# Fitting an antibody to a TOBE domain

How does an antibody grip a surface that offers so little to hold? The site on this TOBE domain-containing protein from Sphingomonadaceae was rich in alanine, glycine and proline, with acids and arginines scattered among them. A binder had to fit closely against small side chains while accommodating the charges next door.

The target: MIEEADADGVTVRLPDGHAVRASVAGAAGATVTLGVRPEHLVPDAAGPFAGPVELFERLGPLSFAHLGARGAIGTVVAQLPGDRRVTLGETLAFGIAPDRVHLFGSDGRALPRLPA

The starting antibody Fv: VH: DVQLQESGPSLVKPSQTLSLTCSVTGDSITSGFWSWIRKFPGNRLEYMGYVDGSGNTFYNPSLKSRISITRDTSKNQYYLDLNSVTTEDTATYYCANERDGYWGQGTLVTVSA VL: DIVLTQSPATLSVTPGNSVSLSCRASQSIDAFLHWYQQKSHESPRLLIKYVYDRLSGIPSRFRGRGRGTRFRLSINSVETEDFGMYFCQQRYTLNPTFGGGTKLEIK

Every structure and effect I describe came from a computational model, so treat them as plausible but untested predictions. Binder residues carry a VH or VL label and are numbered sequentially along each chain; unlabelled residues are the target's. Each design was built on, and compared with, the best so far, which I call the incumbent.

## VL Y50F

We began in CDR-L2, where VL Y50 hydrogen-bonded to D44 and lay against P48 and G95. The binder with VL Y50F was predicted to be a far weaker hit than the incumbent. The model could no longer place it reliably. Phenylalanine lacks only the hydroxyl, so the bond to D44 was probably an anchor.

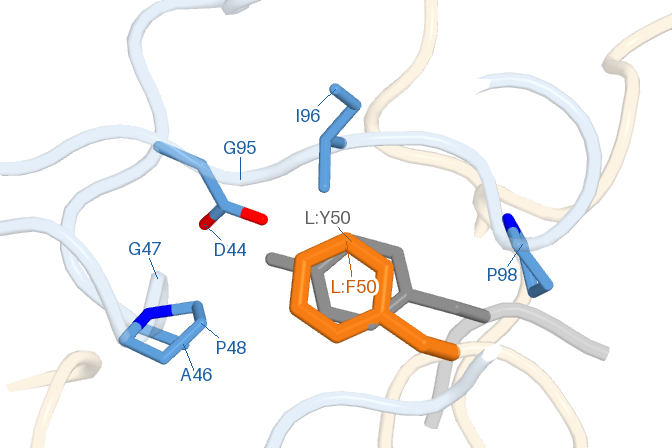
VL Y50F near D44, P48 and G95, with the old side chain gray, the new one orange and target residues blue. Only one of the repeated predictions is pictured each time, with dashes for its possible hydrogen bonds; the text goes by what most predictions agree on, which may be fewer bonds.

## VL D53L

Further along that loop, VL D53 only grazed T11, A19 and R21. Predicted affinity following VL D53L turned out much higher, and this design became the incumbent. Leucine packed against T11 and A19, suggesting that its extra carbon bulk reached a strand surface that aspartate had left uncovered. Elsewhere, VH D52 no longer sat close to the like-charged E90.

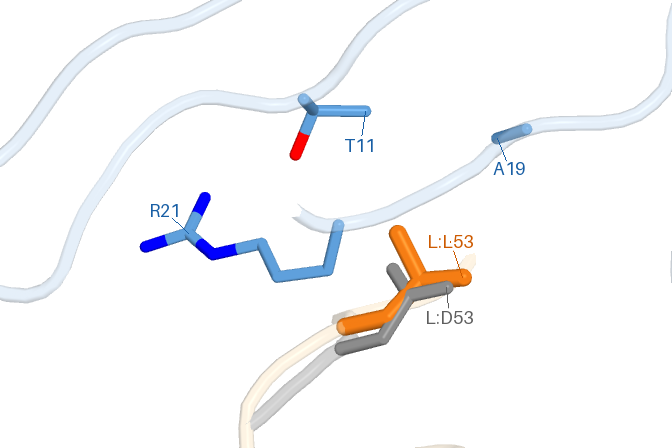
VL D53L beside T11, A19 and R21.

## VH Y50M and VL R91M

VH Y50 rested on A45, while VL R91, in CDR-L3, packed against D44 and A46 and formed a salt bridge with D44. The bottom line on making both methionine: far poorer predicted binding. No dependable pose emerged. Methionine cannot pair with a carboxylate, which made the salt bridge a suspect, although losing the aromatic ring could also have mattered.

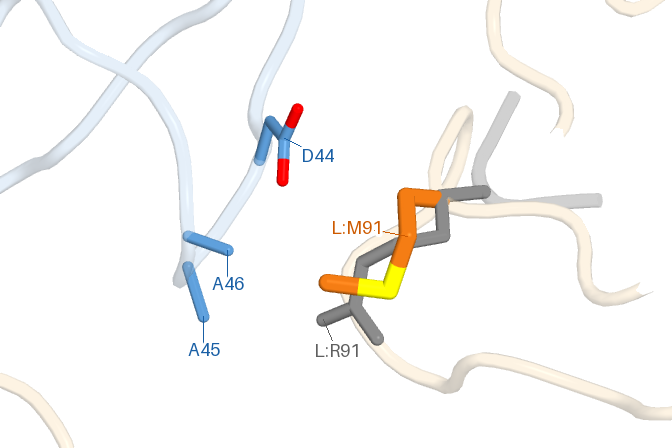
VL R91M beside D44, A45 and A46.

## VH D100H, VL F32I and VL Y50W

VH D100 hydrogen-bonded to H18, VL F32 covered V42, G95 and I96, and VL Y50 bonded to D44 while touching P48, G95 and P98. With all three mutations, the binder was a far weaker predicted hit, and its placement became uncertain. Tryptophan lacks the tyrosine hydroxyl, echoing the first design, but the blame could not be apportioned.

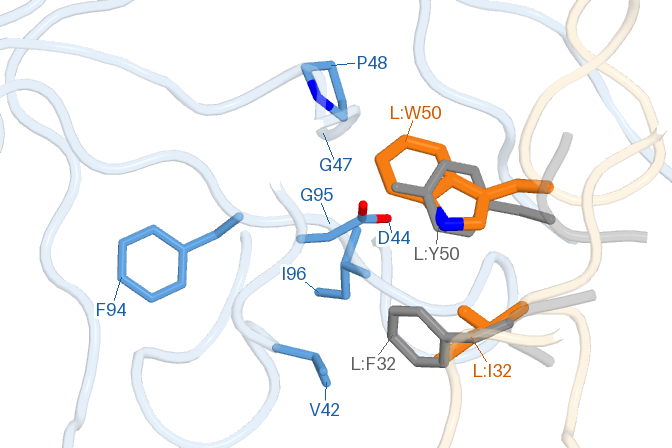
VL Y50W and VL F32I near V42, D44, P48, G95 and I96.

## VH G101A, VL D30S and VL L94E

VH G101 had no steady contact, VL D30 sat near the like-charged D99, and VL L94 brushed P43. Computed affinity following these mutations was higher, and all three passed into the new incumbent. VL E94 formed a salt bridge with R84, VL S30 grazed A97, and VH A101 stayed out of contact. VL R65 also paired with D8. A new ion pair and relief of repulsion were both plausible explanations.

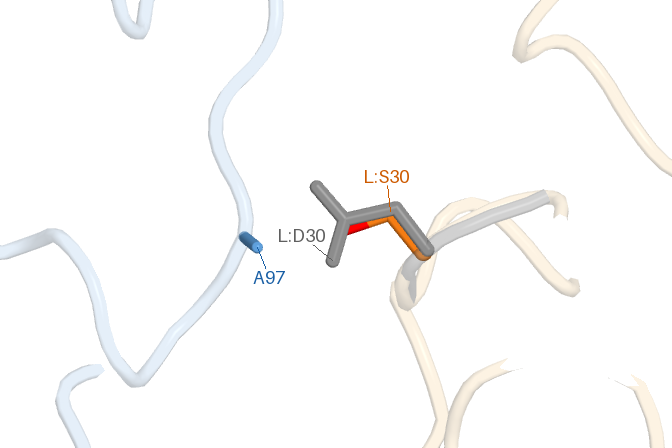
VL D30S beside A97.

## VH S31T

In CDR-H1, VH S31 made no lasting contact with the target. The bottom line on VH S31T: predicted binding essentially unaffected, so the incumbent stayed. Threonine made no steady contact either, and its added methyl presumably had nothing to cover.

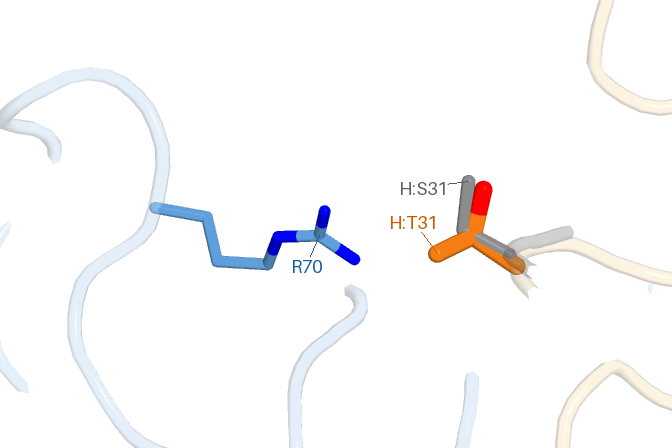
VH S31T and the target's R70.

## VL S30D

This mutation restored the original aspartate in CDR-L1, where VL S30 was skimming A97. The binder with VL S30D was a comparable predicted hit to the incumbent. The acid again sat near D99, at no evident cost. That suggested the earlier gain owed more to VL L94E or VH G101A than to relieving this repulsion.

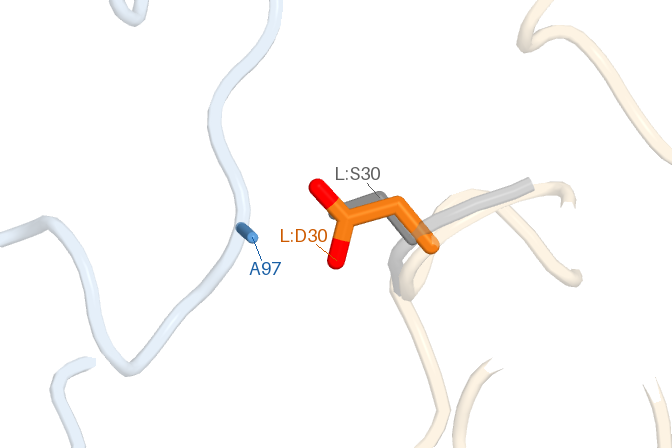
VL S30D beside A97.

## VL S30I

The same serine, with its light touch on A97, next became isoleucine. Modelled affinity following VL S30I was about unchanged, and serine stayed. Isoleucine also merely grazed A97. Polar, acidic and hydrophobic side chains had now fared alike, as one would expect at an exposed rim.

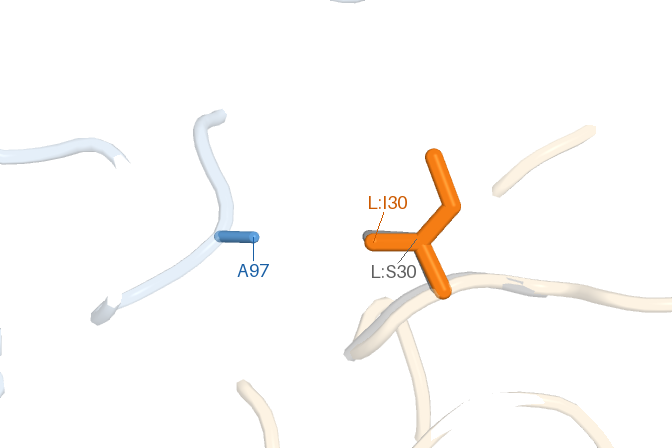
VL S30I beside A97.

## VH D52S and VH F58L

In CDR-H2, VH D52 brushed T91 and VH F58 had no steady contact. The bottom line on this pair: improved predicted binding, and a new incumbent carrying both. Neither new side chain held the target. Instead, VH S54 packed on E90 and hydrogen-bonded to the T91 backbone, and VL E94 settled against P43. Smaller side chains may have let the loop sit closer, though neither mutation was tested alone.

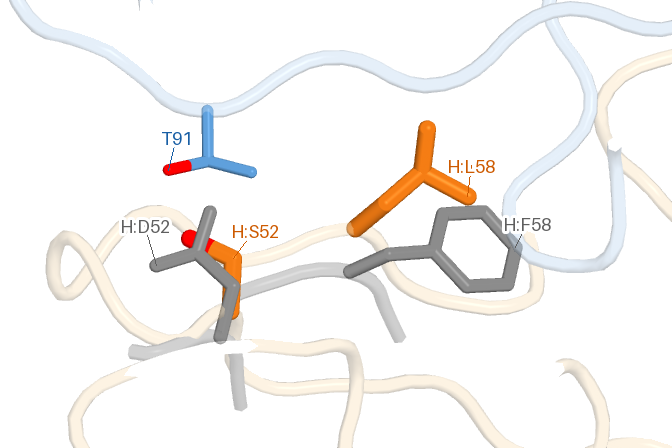
VH D52S and VH F58L, shown with T91.

## VH R99S, VL A31S and VL E94G

VH R99, in CDR-H3, packed on H18 and A46 and hydrogen-bonded to H18 and the backbone of G47 and P48. VL A31 rested on A97, and VL E94 held P43 and R84. The binder with the three mutations was predicted to be a weaker hit.

VH S99 only skimmed H18, A45 and A46, and VL G94 lost contact. The bond from VH D100 to H18 also went, as did some packing on P98 and D99 by VL Y50 and VL R67. VL S31 touched A97 and P98, and VH E98 reached A45, but these apparently could not offset the shortening of two long, charged side chains.

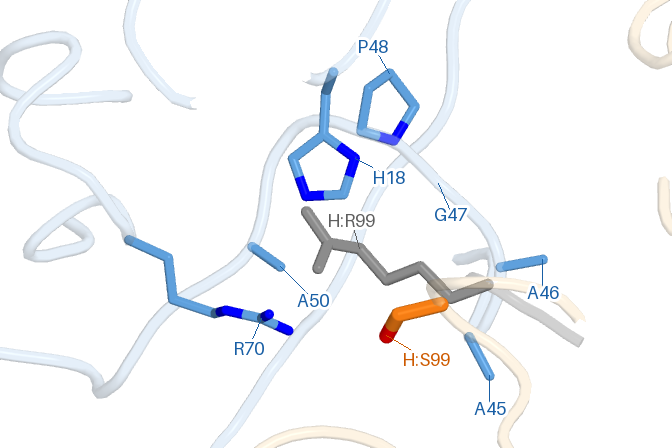
VH R99S near H18, A46, G47 and P48.

## VL S56D

At the edge of CDR-L2, VL S56 just reached R13. Predicted affinity following VL S56D came out about the same, so it was not kept. Aspartate formed a salt bridge with R13 but also approached E3. The attraction and repulsion may have cancelled, or this exposed position may simply have mattered little.

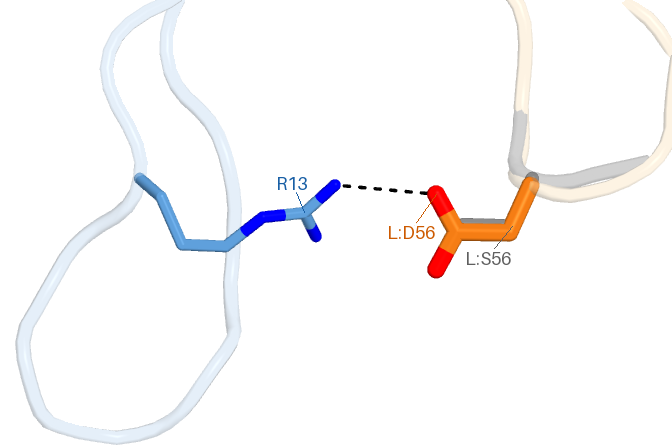
VL S56D beside R13.

## VH R99H and VL F32L

Here VH R99 still engaged H18 and the A46 to P48 stretch, and VL F32 covered V42 and G95 to A97. The bottom line on histidine and leucine in their places: predicted binding roughly unaffected, and no change of incumbent.

VH H99 kept only its packing on H18, and VL L32 kept V42 and I96. VH E98 gained A45, but VH D100 lost H18, VL Y50 lost P48 and VL R91 lost A46. The contacts did not explain why so much loss was tolerated, but the hydrogen bonds of VH R99 appeared dispensable.

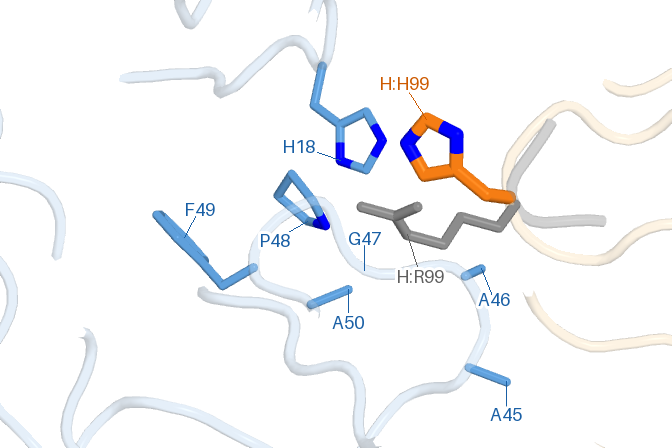
VH R99H near H18, A46, G47 and P48.

## VH R99F, VL Y50S and VL R91L

These mutations replaced VH R99, with its hold on H18 and the G47 and P48 backbone, and both partners of D44, VL Y50 and VL R91. The resulting binder was predicted to be a far weaker hit, with no trustworthy pose. Serine was probably too short to stand in for tyrosine, and leucine had no charge. Abandoning D44 seemed the likeliest cause, though the phenylalanine could have contributed.

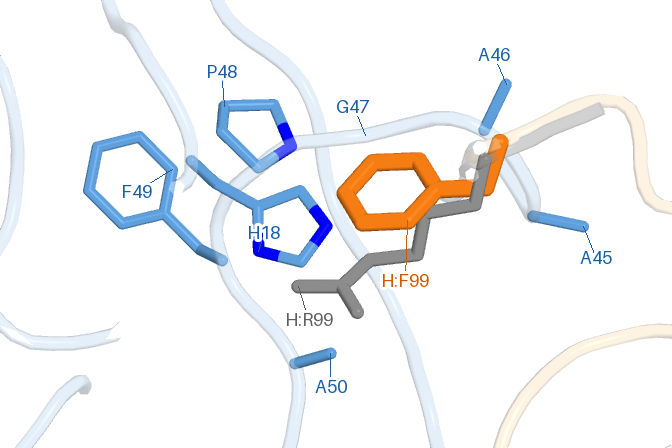
VH R99F, laid onto the earlier design's pose, near H18, A46, G47 and P48.

## VH D100E, VL R91L and VL Y92H

VH D100 bonded to H18, VL R91 paired with D44 and packed on A46, and VL Y92 lay against V42. Computed affinity following the three mutations was much lower. VH E100 preserved the bond to H18, but VL H92 hardly reached V42, and VL L91 touched D44 with no salt bridge. Every design lacking VL R91 had now fared badly, which implicated its charge, although it was never mutated alone.

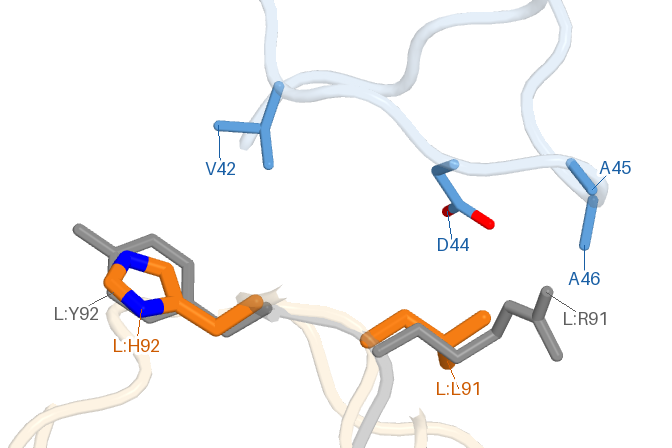
VL R91L and VL Y92H near V42, D44 and A46.

## VL S56N

We returned to VL S56 and its glancing contact with R13. The bottom line on VL S56N: no real change in predicted binding, so serine remained. Asparagine hydrogen-bonded to R13 without bringing a charge near E3. Repulsion alone therefore seemed a poor explanation for the aspartate result; more likely, water competed well for this arginine.

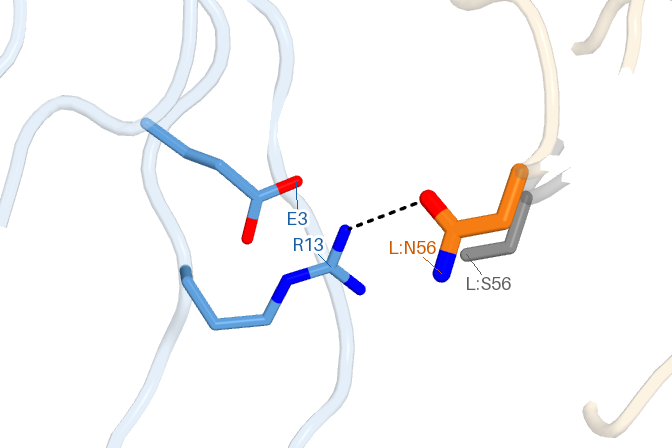
VL S56N near E3 and R13.

## VH S54P

VH S54 packed on E90 and hydrogen-bonded to the T91 backbone. The binder with VH S54P was a comparable hit in the model and did not displace the incumbent. Proline gave up those contacts and packed on T91. Either the packing compensated, or that hydrogen bond had contributed little to the earlier CDR-H2 gain.

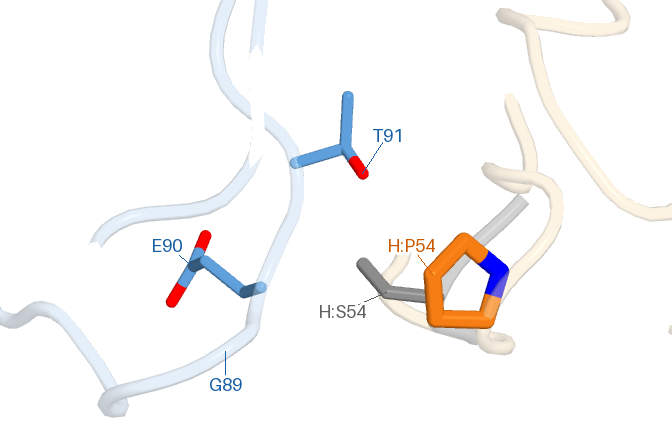
VH S54P beside G89, E90 and T91.

## VL S56Y

VL S56, still grazing R13, was then offered an aromatic ring. Expected affinity following VL S56Y was about unchanged, and the incumbent stood. Tyrosine found no steady contact. Making a bond to R13 and leaving it alone thus gave similar results, as befits a peripheral position.

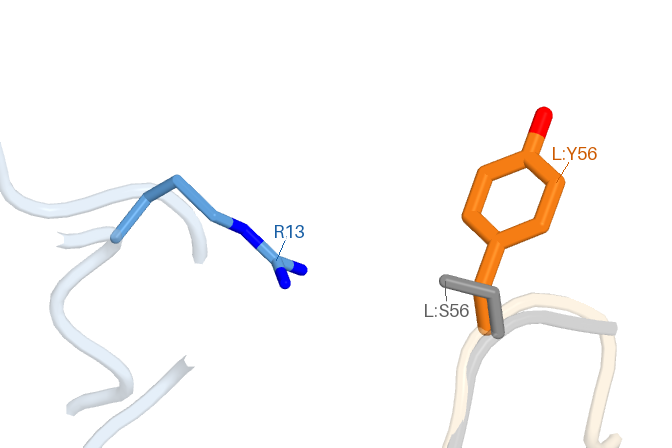
VL S56Y beside R13.

## VH E98L and VL L53E

VH E98 brushed A46, and VL L53 packed on T11 and A19. The bottom line on this pair: predicted binding about the same, with neither mutation kept. VH L98 still only brushed A46, while VL E53 packed on T11, A19 and R21. VL K49 lost its bond to the A46 backbone, and VL R67 its packing on D99.

Unless the two mutations offset each other, an acid was acceptable at VL 53. Leucine's advantage over aspartate had therefore probably come from better packing, which glutamate's longer chain could also supply.

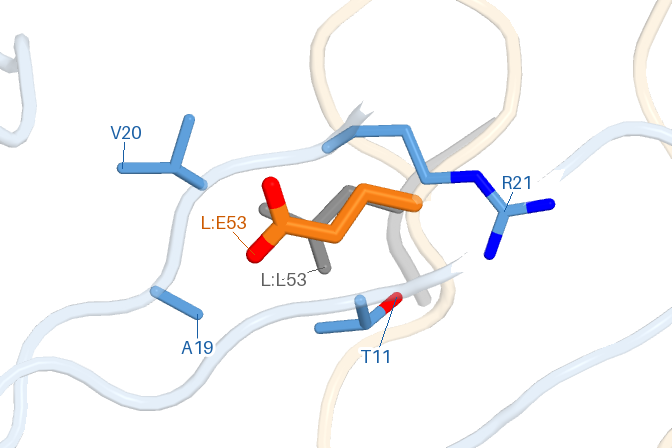
VL L53E beside T11, A19 and R21.

## What this target wanted

The best design carried VH D52S, VH F58L and VH G101A with VL D30S, VL D53L and VL L94E, and was predicted to bind far better than the start.

Its sequence: VH: DVQLQESGPSLVKPSQTLSLTCSVTGDSITSGFWSWIRKFPGNRLEYMGYVSGSGNTLYNPSLKSRISITRDTSKNQYYLDLNSVTTEDTATYYCANERDAYWGQGTLVTVSA VL: DIVLTQSPATLSVTPGNSVSLSCRASQSISAFLHWYQQKSHESPRLLIKYVYLRLSGIPSRFRGRGRGTRFRLSINSVETEDFGMYFCQQRYTENPTFGGGTKLEIK

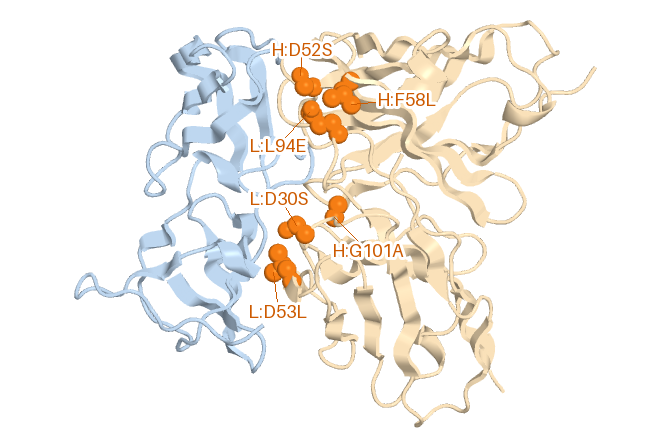
The final complex, with the target pale blue, the binder pale orange and side chains that differ from the start as orange spheres.

Above all, the predictions favored satisfying D44, with a tyrosine at VL 50 and, on less direct evidence, an arginine at VL 91. They also favored enough side chain at VL 53 to pack on T11 and A19. Glutamate at VL 94, facing R84, and smaller residues at VH 52 and VH 58 belonged to improved designs, though always in combination.

Around that core, VH F33 covered A45 and T91 to A93, and VL R54, VL R63 and VL R67 paired with E4, D8 and D99, all untested by mutation. VH 99 tolerated histidine by H18, and VL 32 tolerated leucine by V42 and I96. The substitutions tried at VL 30, VL 56, VH 31 and VH 54 made little difference on their own. The predictions argued against returning to a short aspartate at VL 53 and, most firmly, against stripping D44 of its polar partners.